The target is Toxin RelG from Flavisolibacter ginsenosidimutans; the sequence shown may be only one domain of it.

Target sequence: MYKVFVSEKVENEVKKIPIQYAKKIVEKINLLSENPRPYGNNKLSGFDNLYRIRVGIYRIIYTIEDEILTVEVVKVDHRNSAYK

Starting binder design, the first reference: SEKEILLKLIERRVERLFNIWKKKALKTKENADKYTDEELKIDYENREDDFDTALLMIFMAVKDKVDKDLLEEIKKLLSSSQKKFEKFVKSLQ

The two are predicted to dock like this:
Amino acid sequence: MYKVFVSEKVENEVKKIPIQYAKKIVEKINLLSENPRPYGNNKLSGFDNLYRIRVGIYRIIYTIEDEILTVEVVKVDHRNSAYK
Amino acid sequence: SEKEILLKLIERRVERLFNIWKKKALKTKENADKYTDEELKIDYENREDDFDTALLMIFMAVKDKVDKDLLEEIKKLLSSSQKKFEKFVKSLQ
């Protein structure tokens, strides 16, 4: 199984999300330990080992390091939220 | 100046990403007969979301390394490019 890391910063991002979606987001993040490339994932062209999955309008951006069986969640947000 | 050089480098990186994702969206249009209407809608939405995610990664890489004035210029560049990409994808539909 993969070890899934979520920083305090990312945990705080999830806490700002309405609870019904936040629960689904946490569930999807936890499932990455069993399968880091679930159905519907997109590998982001132009970056190394960067992936995106969705829950509704929200995206979960993460990296995979297969050699050490590790997933790091980098960001949880929706489009146009961070730099606008 | 150093700020002008950095902004130019970011602009070039954004342009390269724009062209990558533009090609992916055009490929979807060229193969449209192989998709249902719902699959097309989802694929175009994915292109927009993934391009936006790419721009977010650029922002996160630089946001703690530049002063406030340069950061505002970078935000304007990224926002403008995202809007241009959304208009482009809409034009394919």

Nothing here has been tested at the bench: every structure, and every verdict on a swap, comes from computation.

Leu78 sits in helix 3 of the binder. How does a candidate carrying L78K compare with the reference?

Result: It ranks about level, so the reference is unchanged. Leu78 packs on the target's Tyr83, while Lys78 holds no steady contact with the target. The binder's Phe59 also loses its packing on Tyr83, and hydrogen bonds from Asn46 to Arg52 and from Asp52 to Tyr83 disappear. In return, Asp50 forms a salt bridge with the target's Arg54, and Asp52 packs on Asn80. The new pairing of opposite charges may offset some of the loss.

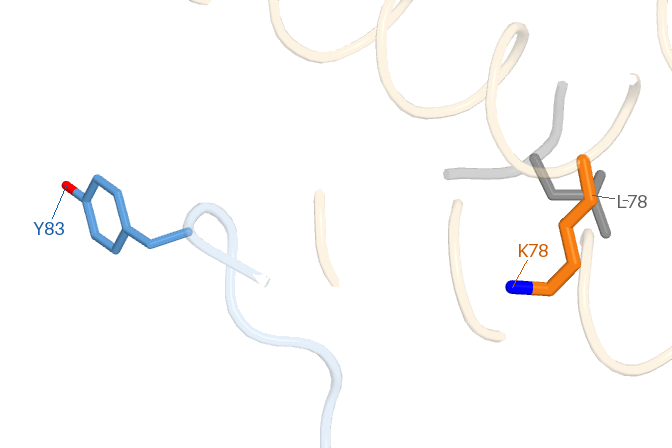
L78K in close-up, with the old side chain gray, the new one orange and the target's Tyr83 blue. These views use one predicted model apiece and draw its polar contacts as dashes; only those that persist from model to model count as bonds in the text.

The next candidate joins N46W in helix 2 with K75W in helix 3. What does the prediction make of two tryptophans?

Result: The pair is predicted to be deleterious, and the reference stays. Asn46 hydrogen-bonds to the target's Arg52 and Arg54, and Lys75 packs on Tyr83. Neither tryptophan is placed reliably by the model, so their new contacts cannot be read. One plausible cost is the exchange of a small polar side chain beside two arginines for a large, mostly nonpolar one, but the swaps are not tested apart.

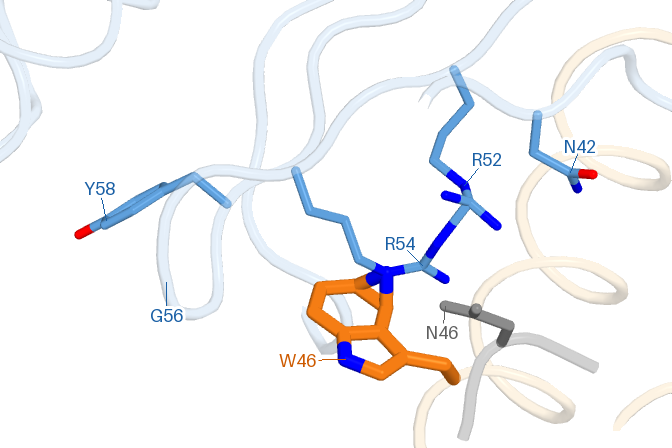
N46W, drawn with the target's Asn42, Arg52, Arg54, Gly56 and Tyr58.

Lys63 lies in a loop of the binder, and Lys75 in helix 3. What happens with K63E + K75I?

Result: Predicted to be neutral; neither swap is kept. Lys63 sits near the target's Lys9, a meeting of like charges, and Glu63 turns this into a salt bridge. At the other site, Ile75 packs on Tyr83 just as Lys75 does. The contacts look at least as good as before, and they do not explain why the rank fails to move.

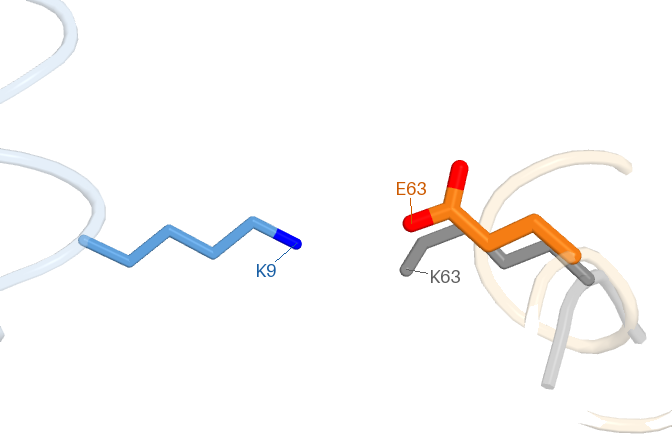
K63E, drawn with the target's Lys9.

Two neighbours along helix 2 change together in D49W + T53N. Where does this candidate land?

Result: Far behind the reference in the prediction, so both swaps are dropped. Asp49 makes salt bridges with the target's Arg54 and Arg79, while Thr53 packs on Leu44 and Ile61 and hydrogen-bonds to Arg59. The model gives no dependable position for either replacement. Tryptophan carries no negative charge to pair with the arginines, which probably contributes, though the share owed to T53N is unknown.

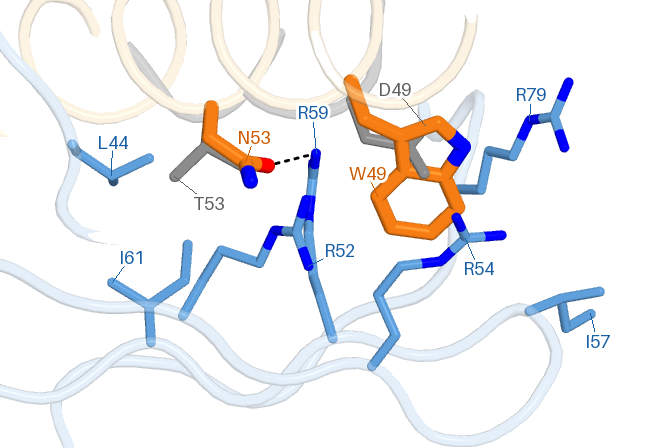
D49W + T53N, drawn with the target's Leu44, Arg52, Arg54, Ile57, Arg59, Ile61 and Arg79.

Now R13F in helix 1 is paired with M60R in helix 2. Does the candidate hold its rank?

Result: No, it ranks worse, and the reference is retained. The side chain of Arg13 hydrogen-bonds to the backbone of the target's Gly46, and Met60 packs on Lys75. Neither new side chain has a trustworthy placement. Arg60 would bring a positive charge towards a lysine, a likely handicap, but the loss of Arg13 could matter as well.

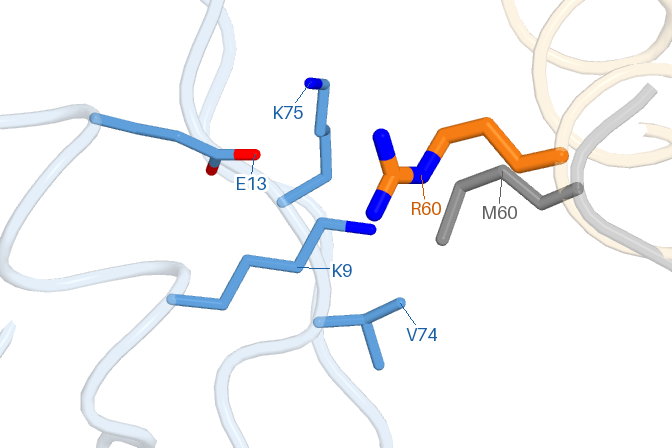
M60R, drawn with the target's Lys9, Glu13, Val74 and Lys75.

L17F in helix 1 is combined with S79T in helix 3. Is the effect helpful, harmful or neither?

Result: The candidate ranks better and becomes the reference, with both swaps carried forward. Phe17 packs on the target's Phe47, as Leu17 does, and Thr79 touches Tyr83 as lightly as Ser79. Hydrogen bonds from Asn46 to Arg52 and from Asp52 to Tyr83 are lost, yet the rank rises. A larger, aromatic side chain against Phe47 may be the reason, although S79T is not ruled out as a contributor.

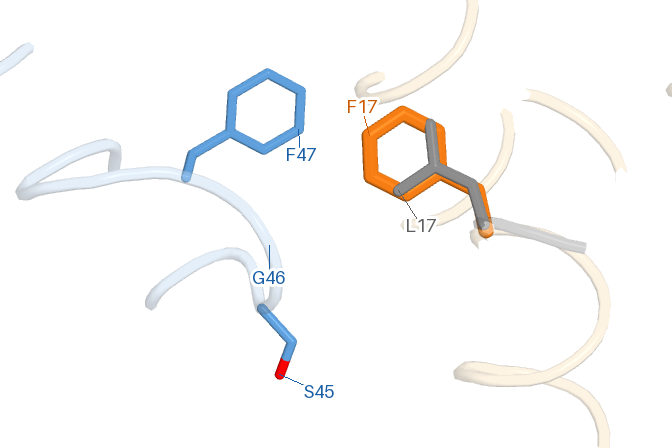
L17F, drawn with the target's Ser45, Gly46 and Phe47.

F59Y adds a hydroxyl group to an aromatic ring in helix 2. Does the prediction respond?

Result: Hardly at all: the swap is predicted to be neutral and is not adopted. Phe59 and Tyr59 both pack on the target's Tyr83. The ring is common to both, which fits the level result.

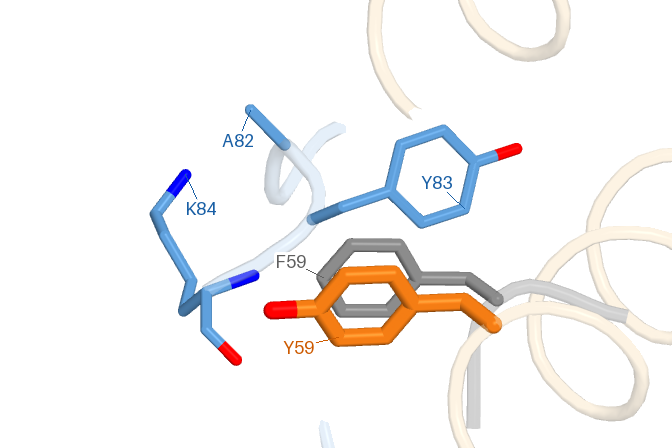
F59Y, drawn with the target's Ala82, Tyr83 and Lys84.

Lys24 is in helix 1. What does K24H do?

Result: This one also comes out level, and Lys24 remains. In the current reference, Lys24 makes only slight contact with the target's Ser45, and His24 does the same. With so little contact on either side, a small effect is unsurprising.

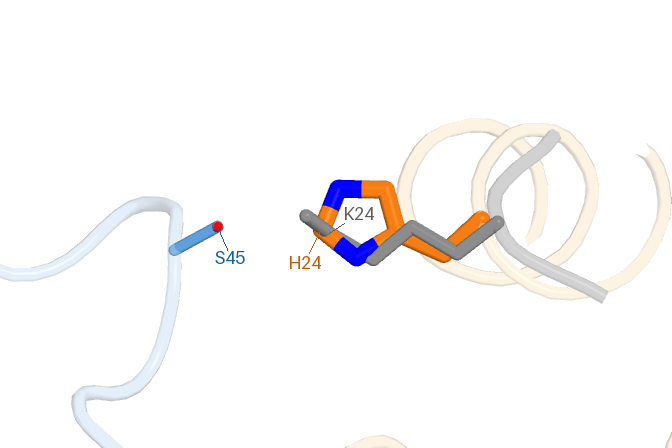
K24H, drawn with the target's Ser45.

The same position is tried again in K24Y + L55M, the second swap being in helix 2. How does this candidate fare?

Result: The two swaps together are expected to reduce affinity, so the reference stands. Tyr24 gains a hydrogen bond to the target's Ser45, and Met55 keeps the faint contact that Leu55 has with Tyr83. Nothing in these contacts accounts for the drop, and the two swaps cannot be separated.

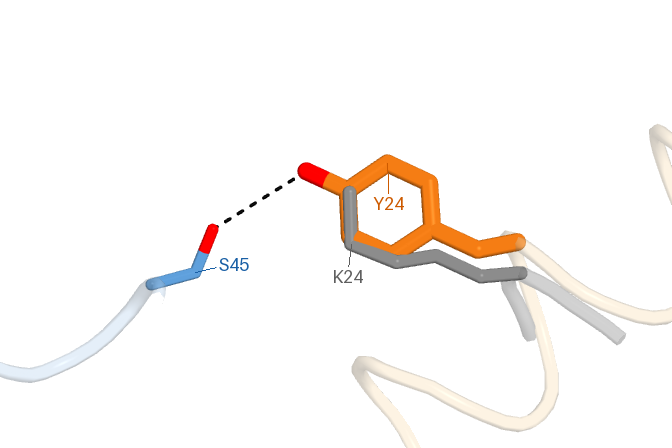
K24Y, drawn with the target's Ser45.

Ala54 is a small residue in helix 2. What follows from A54V?

Result: A worse rank, and alanine is kept. Both Ala54 and Val54 pack on the target's Phe47. With valine, Phe17 also packs on Gly46 and Asp50 on Leu44, but these gains do not rescue the candidate. Valine's extra bulk may crowd a tight spot.

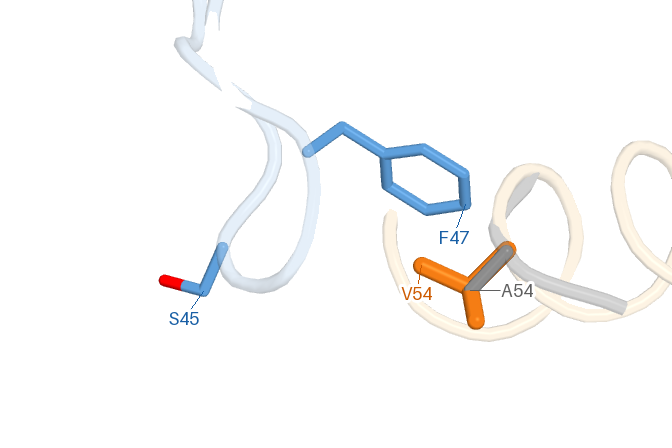
A54V, drawn with the target's Ser45 and Phe47.

F59Y returns, now beside A32S in helix 1. Does the partner alter the picture?

Result: The candidate is about equal to the reference, which does not change. Neither Ala32 nor Ser32 has a steady contact with the target. Tyr59 packs on Tyr83 as Phe59 does, and its side chain adds a hydrogen bond to the backbone of the target's Lys84. That extra bond brings no visible gain in rank.

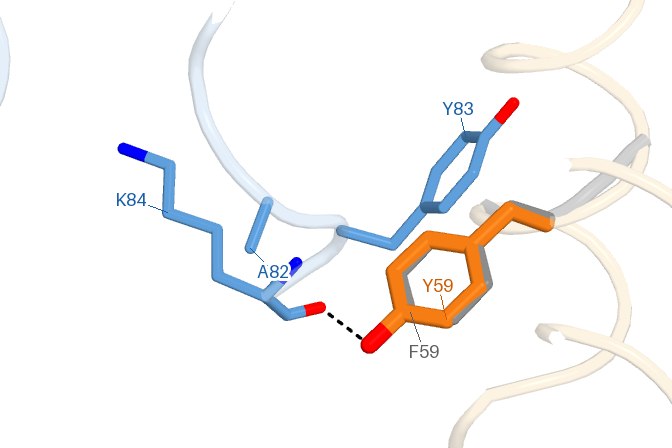
F59Y from the A32S + F59Y candidate, drawn with the target's Ala82, Tyr83 and Lys84.

Met57 is in helix 2. Can leucine stand in for it, as in M57L?

Result: Not without a cost: the candidate comes out behind in the prediction, and methionine stays. Met57 packs on the target's Phe47, Leu50 and Ile61, whereas Leu57 reaches only Phe47 and Leu50. The lost contact with Ile61 suggests that the shorter side chain fills this greasy patch less well.

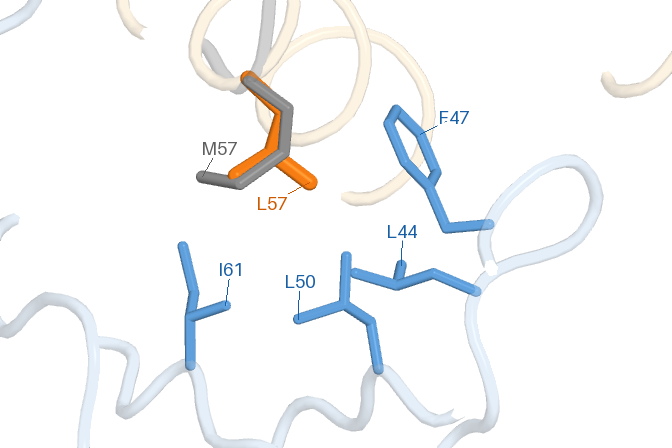
M57L, drawn with the target's Leu44, Phe47, Leu50 and Ile61.

R47M + L56V changes two more helix 2 residues. Which way does the rank go?

Result: Neither way, and neither swap is carried forward. Arg47 only grazes the target's Asn42, and Met47 has no steady contact. Val56 keeps light touches on Arg59, Lys75 and Asp77 but loses those on Ile61 and Tyr83. Meanwhile Phe17 packs on Gly46, and the backbone of Asp49 hydrogen-bonds to Arg59. Small losses and gains may roughly cancel.

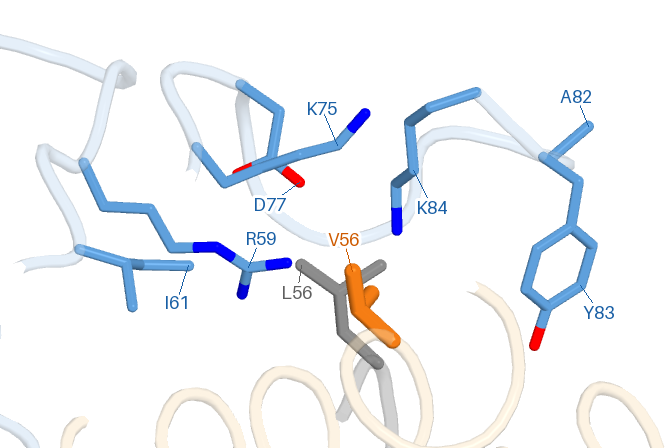
L56V, drawn with the target's Arg59, Ile61, Lys75, Asp77, Ala82, Tyr83 and Lys84.

In helix 1, W21Y replaces one aromatic residue with another. What is the outcome?

Result: The swap is predicted to be beneficial, and Tyr21 enters the reference. Trp21 packs on the target's Ser45. Tyr21 does too, and its side chain also hydrogen-bonds to Ser45's backbone, while Phe17 now packs on Gly46. Keeping an aromatic ring while gaining a polar contact probably helps here.

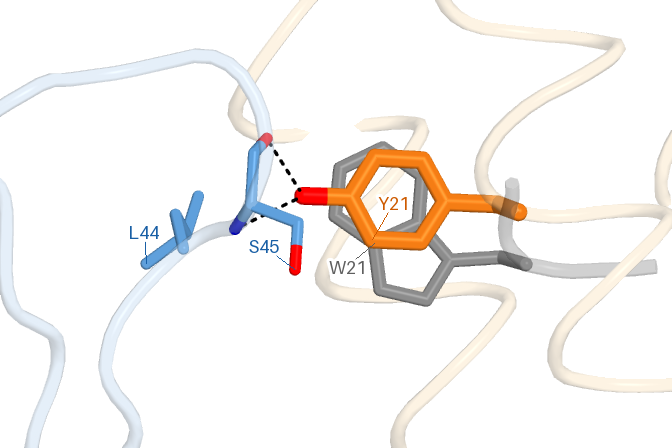
W21Y, drawn with the target's Leu44 and Ser45.

Helix 1 changes twice more in R13E + K24I. How does the candidate compare?

Result: It comes out ahead in the prediction, and both swaps join the reference. Their own contacts shrink: Arg13 just touches the target's Gly46 and Glu13 has no steady contact, while Lys24's hydrogen bond to Ser45 gives way to a light touch from Ile24. Elsewhere, Ile20 packs on Ser45 and Gln82 hydrogen-bonds to Asn80. Those gains may help, but which swap matters more is unknown.

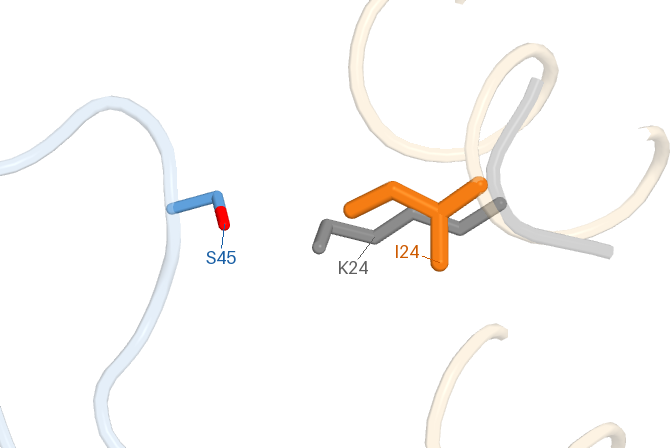
K24I, drawn with the target's Ser45.

Y44F + F59Y removes one hydroxyl group from helix 2 and adds another. Is the exchange even?

Result: No, the candidate ranks worse and the reference holds. Residue 44 has no steady contact with the target in either form, and residue 59 packs on Tyr83 in both. Thr53 even gains a hydrogen bond to Arg59, and Met60 packs on Val74. The contacts leave the decline unexplained.

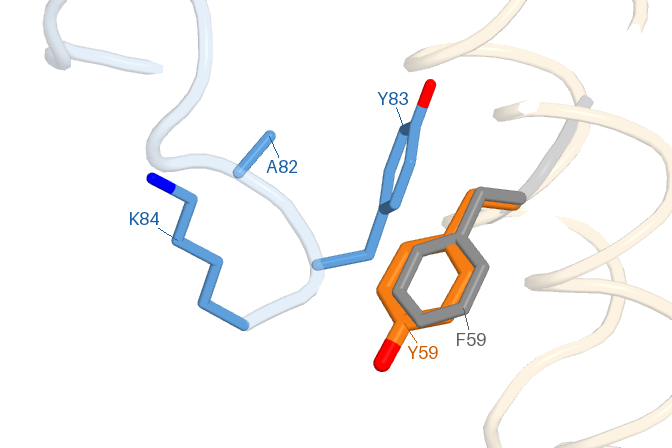
F59Y from the Y44F + F59Y candidate, drawn with the target's Ala82, Tyr83 and Lys84.

Finally, R12K in helix 1 is joined to F59Y. Does a swap that preserves charge leave the rank intact?

Result: It does not; this candidate is expected to have reduced affinity, and neither swap is taken up. Residue 12 lacks steady contact with the target before and after, and Tyr59 still packs on Tyr83. The hydrogen bond from Gln82 to Asn80 is lost, which may be part of the cause.

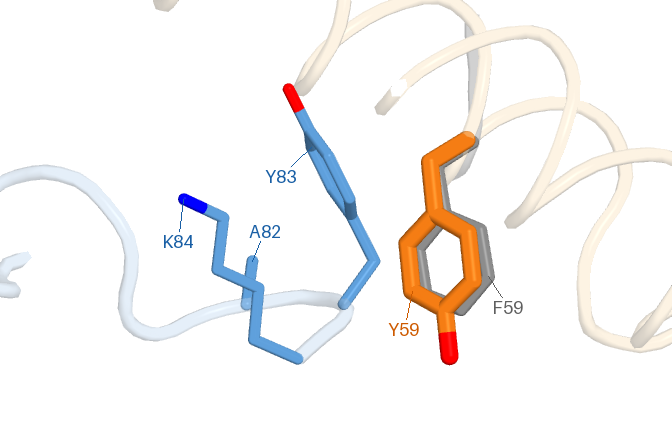
F59Y from the R12K + F59Y candidate, drawn with the target's Ala82, Tyr83 and Lys84.

The overall best is therefore the reference that gained R13E + K24I. It differs from the starting design by R13E, L17F, W21Y, K24I and S79T, and is predicted to rank far better than that start.

Final design: SEKEILLKLIEREVERFFNIYKKIALKTKENADKYTDEELKIDYENREDDFDTALLMIFMAVKDKVDKDLLEEIKKLLTSSQKKFEKFVKSLQ

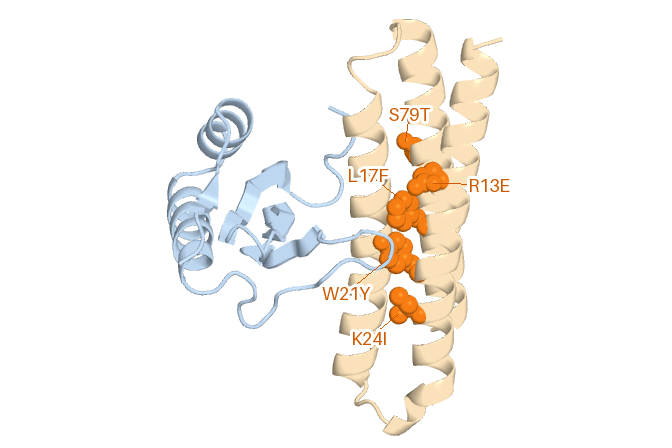
The whole final complex, with the target pale blue, the binder pale orange and the side chains that differ from the start shown as orange spheres.

What does this target want from a binder? The predictions favor a helix 2 that brings acids to a basic surface and nonpolar side chains to a greasy one. In the final model, Asp49, Asp50 and Asp52 pair with the target's Arg52, Arg54, Arg59 and Arg79. Replacing Asp49 is best avoided, though the evidence comes from a double swap. Asn46 also serves these arginines, and its replacement by tryptophan was likewise tested only with a second change.

Between the acids, Thr53 and Met57 meet the target's Leu44, Phe47, Leu50 and Ile61. Methionine is favored over leucine at 57, and small alanine over valine at 54. On helix 1, aromatic residues suit positions 17 and 21, near Phe47 and Ser45; the case for Tyr21 is the cleaner, since it was tested alone. Position 24 tolerates histidine, and isoleucine appears in the best design, but its benefit is not separated from that of R13E.

Around the target's Tyr83, the demands look looser. Phe59 can become tyrosine with little predicted effect, although two pairings that include this swap rank worse, and Leu78 can become lysine without a clear penalty. Two cautions remain: an added hydrogen bond or salt bridge does not guarantee a better predicted rank, and a residue without steady target contact is not automatically free to change.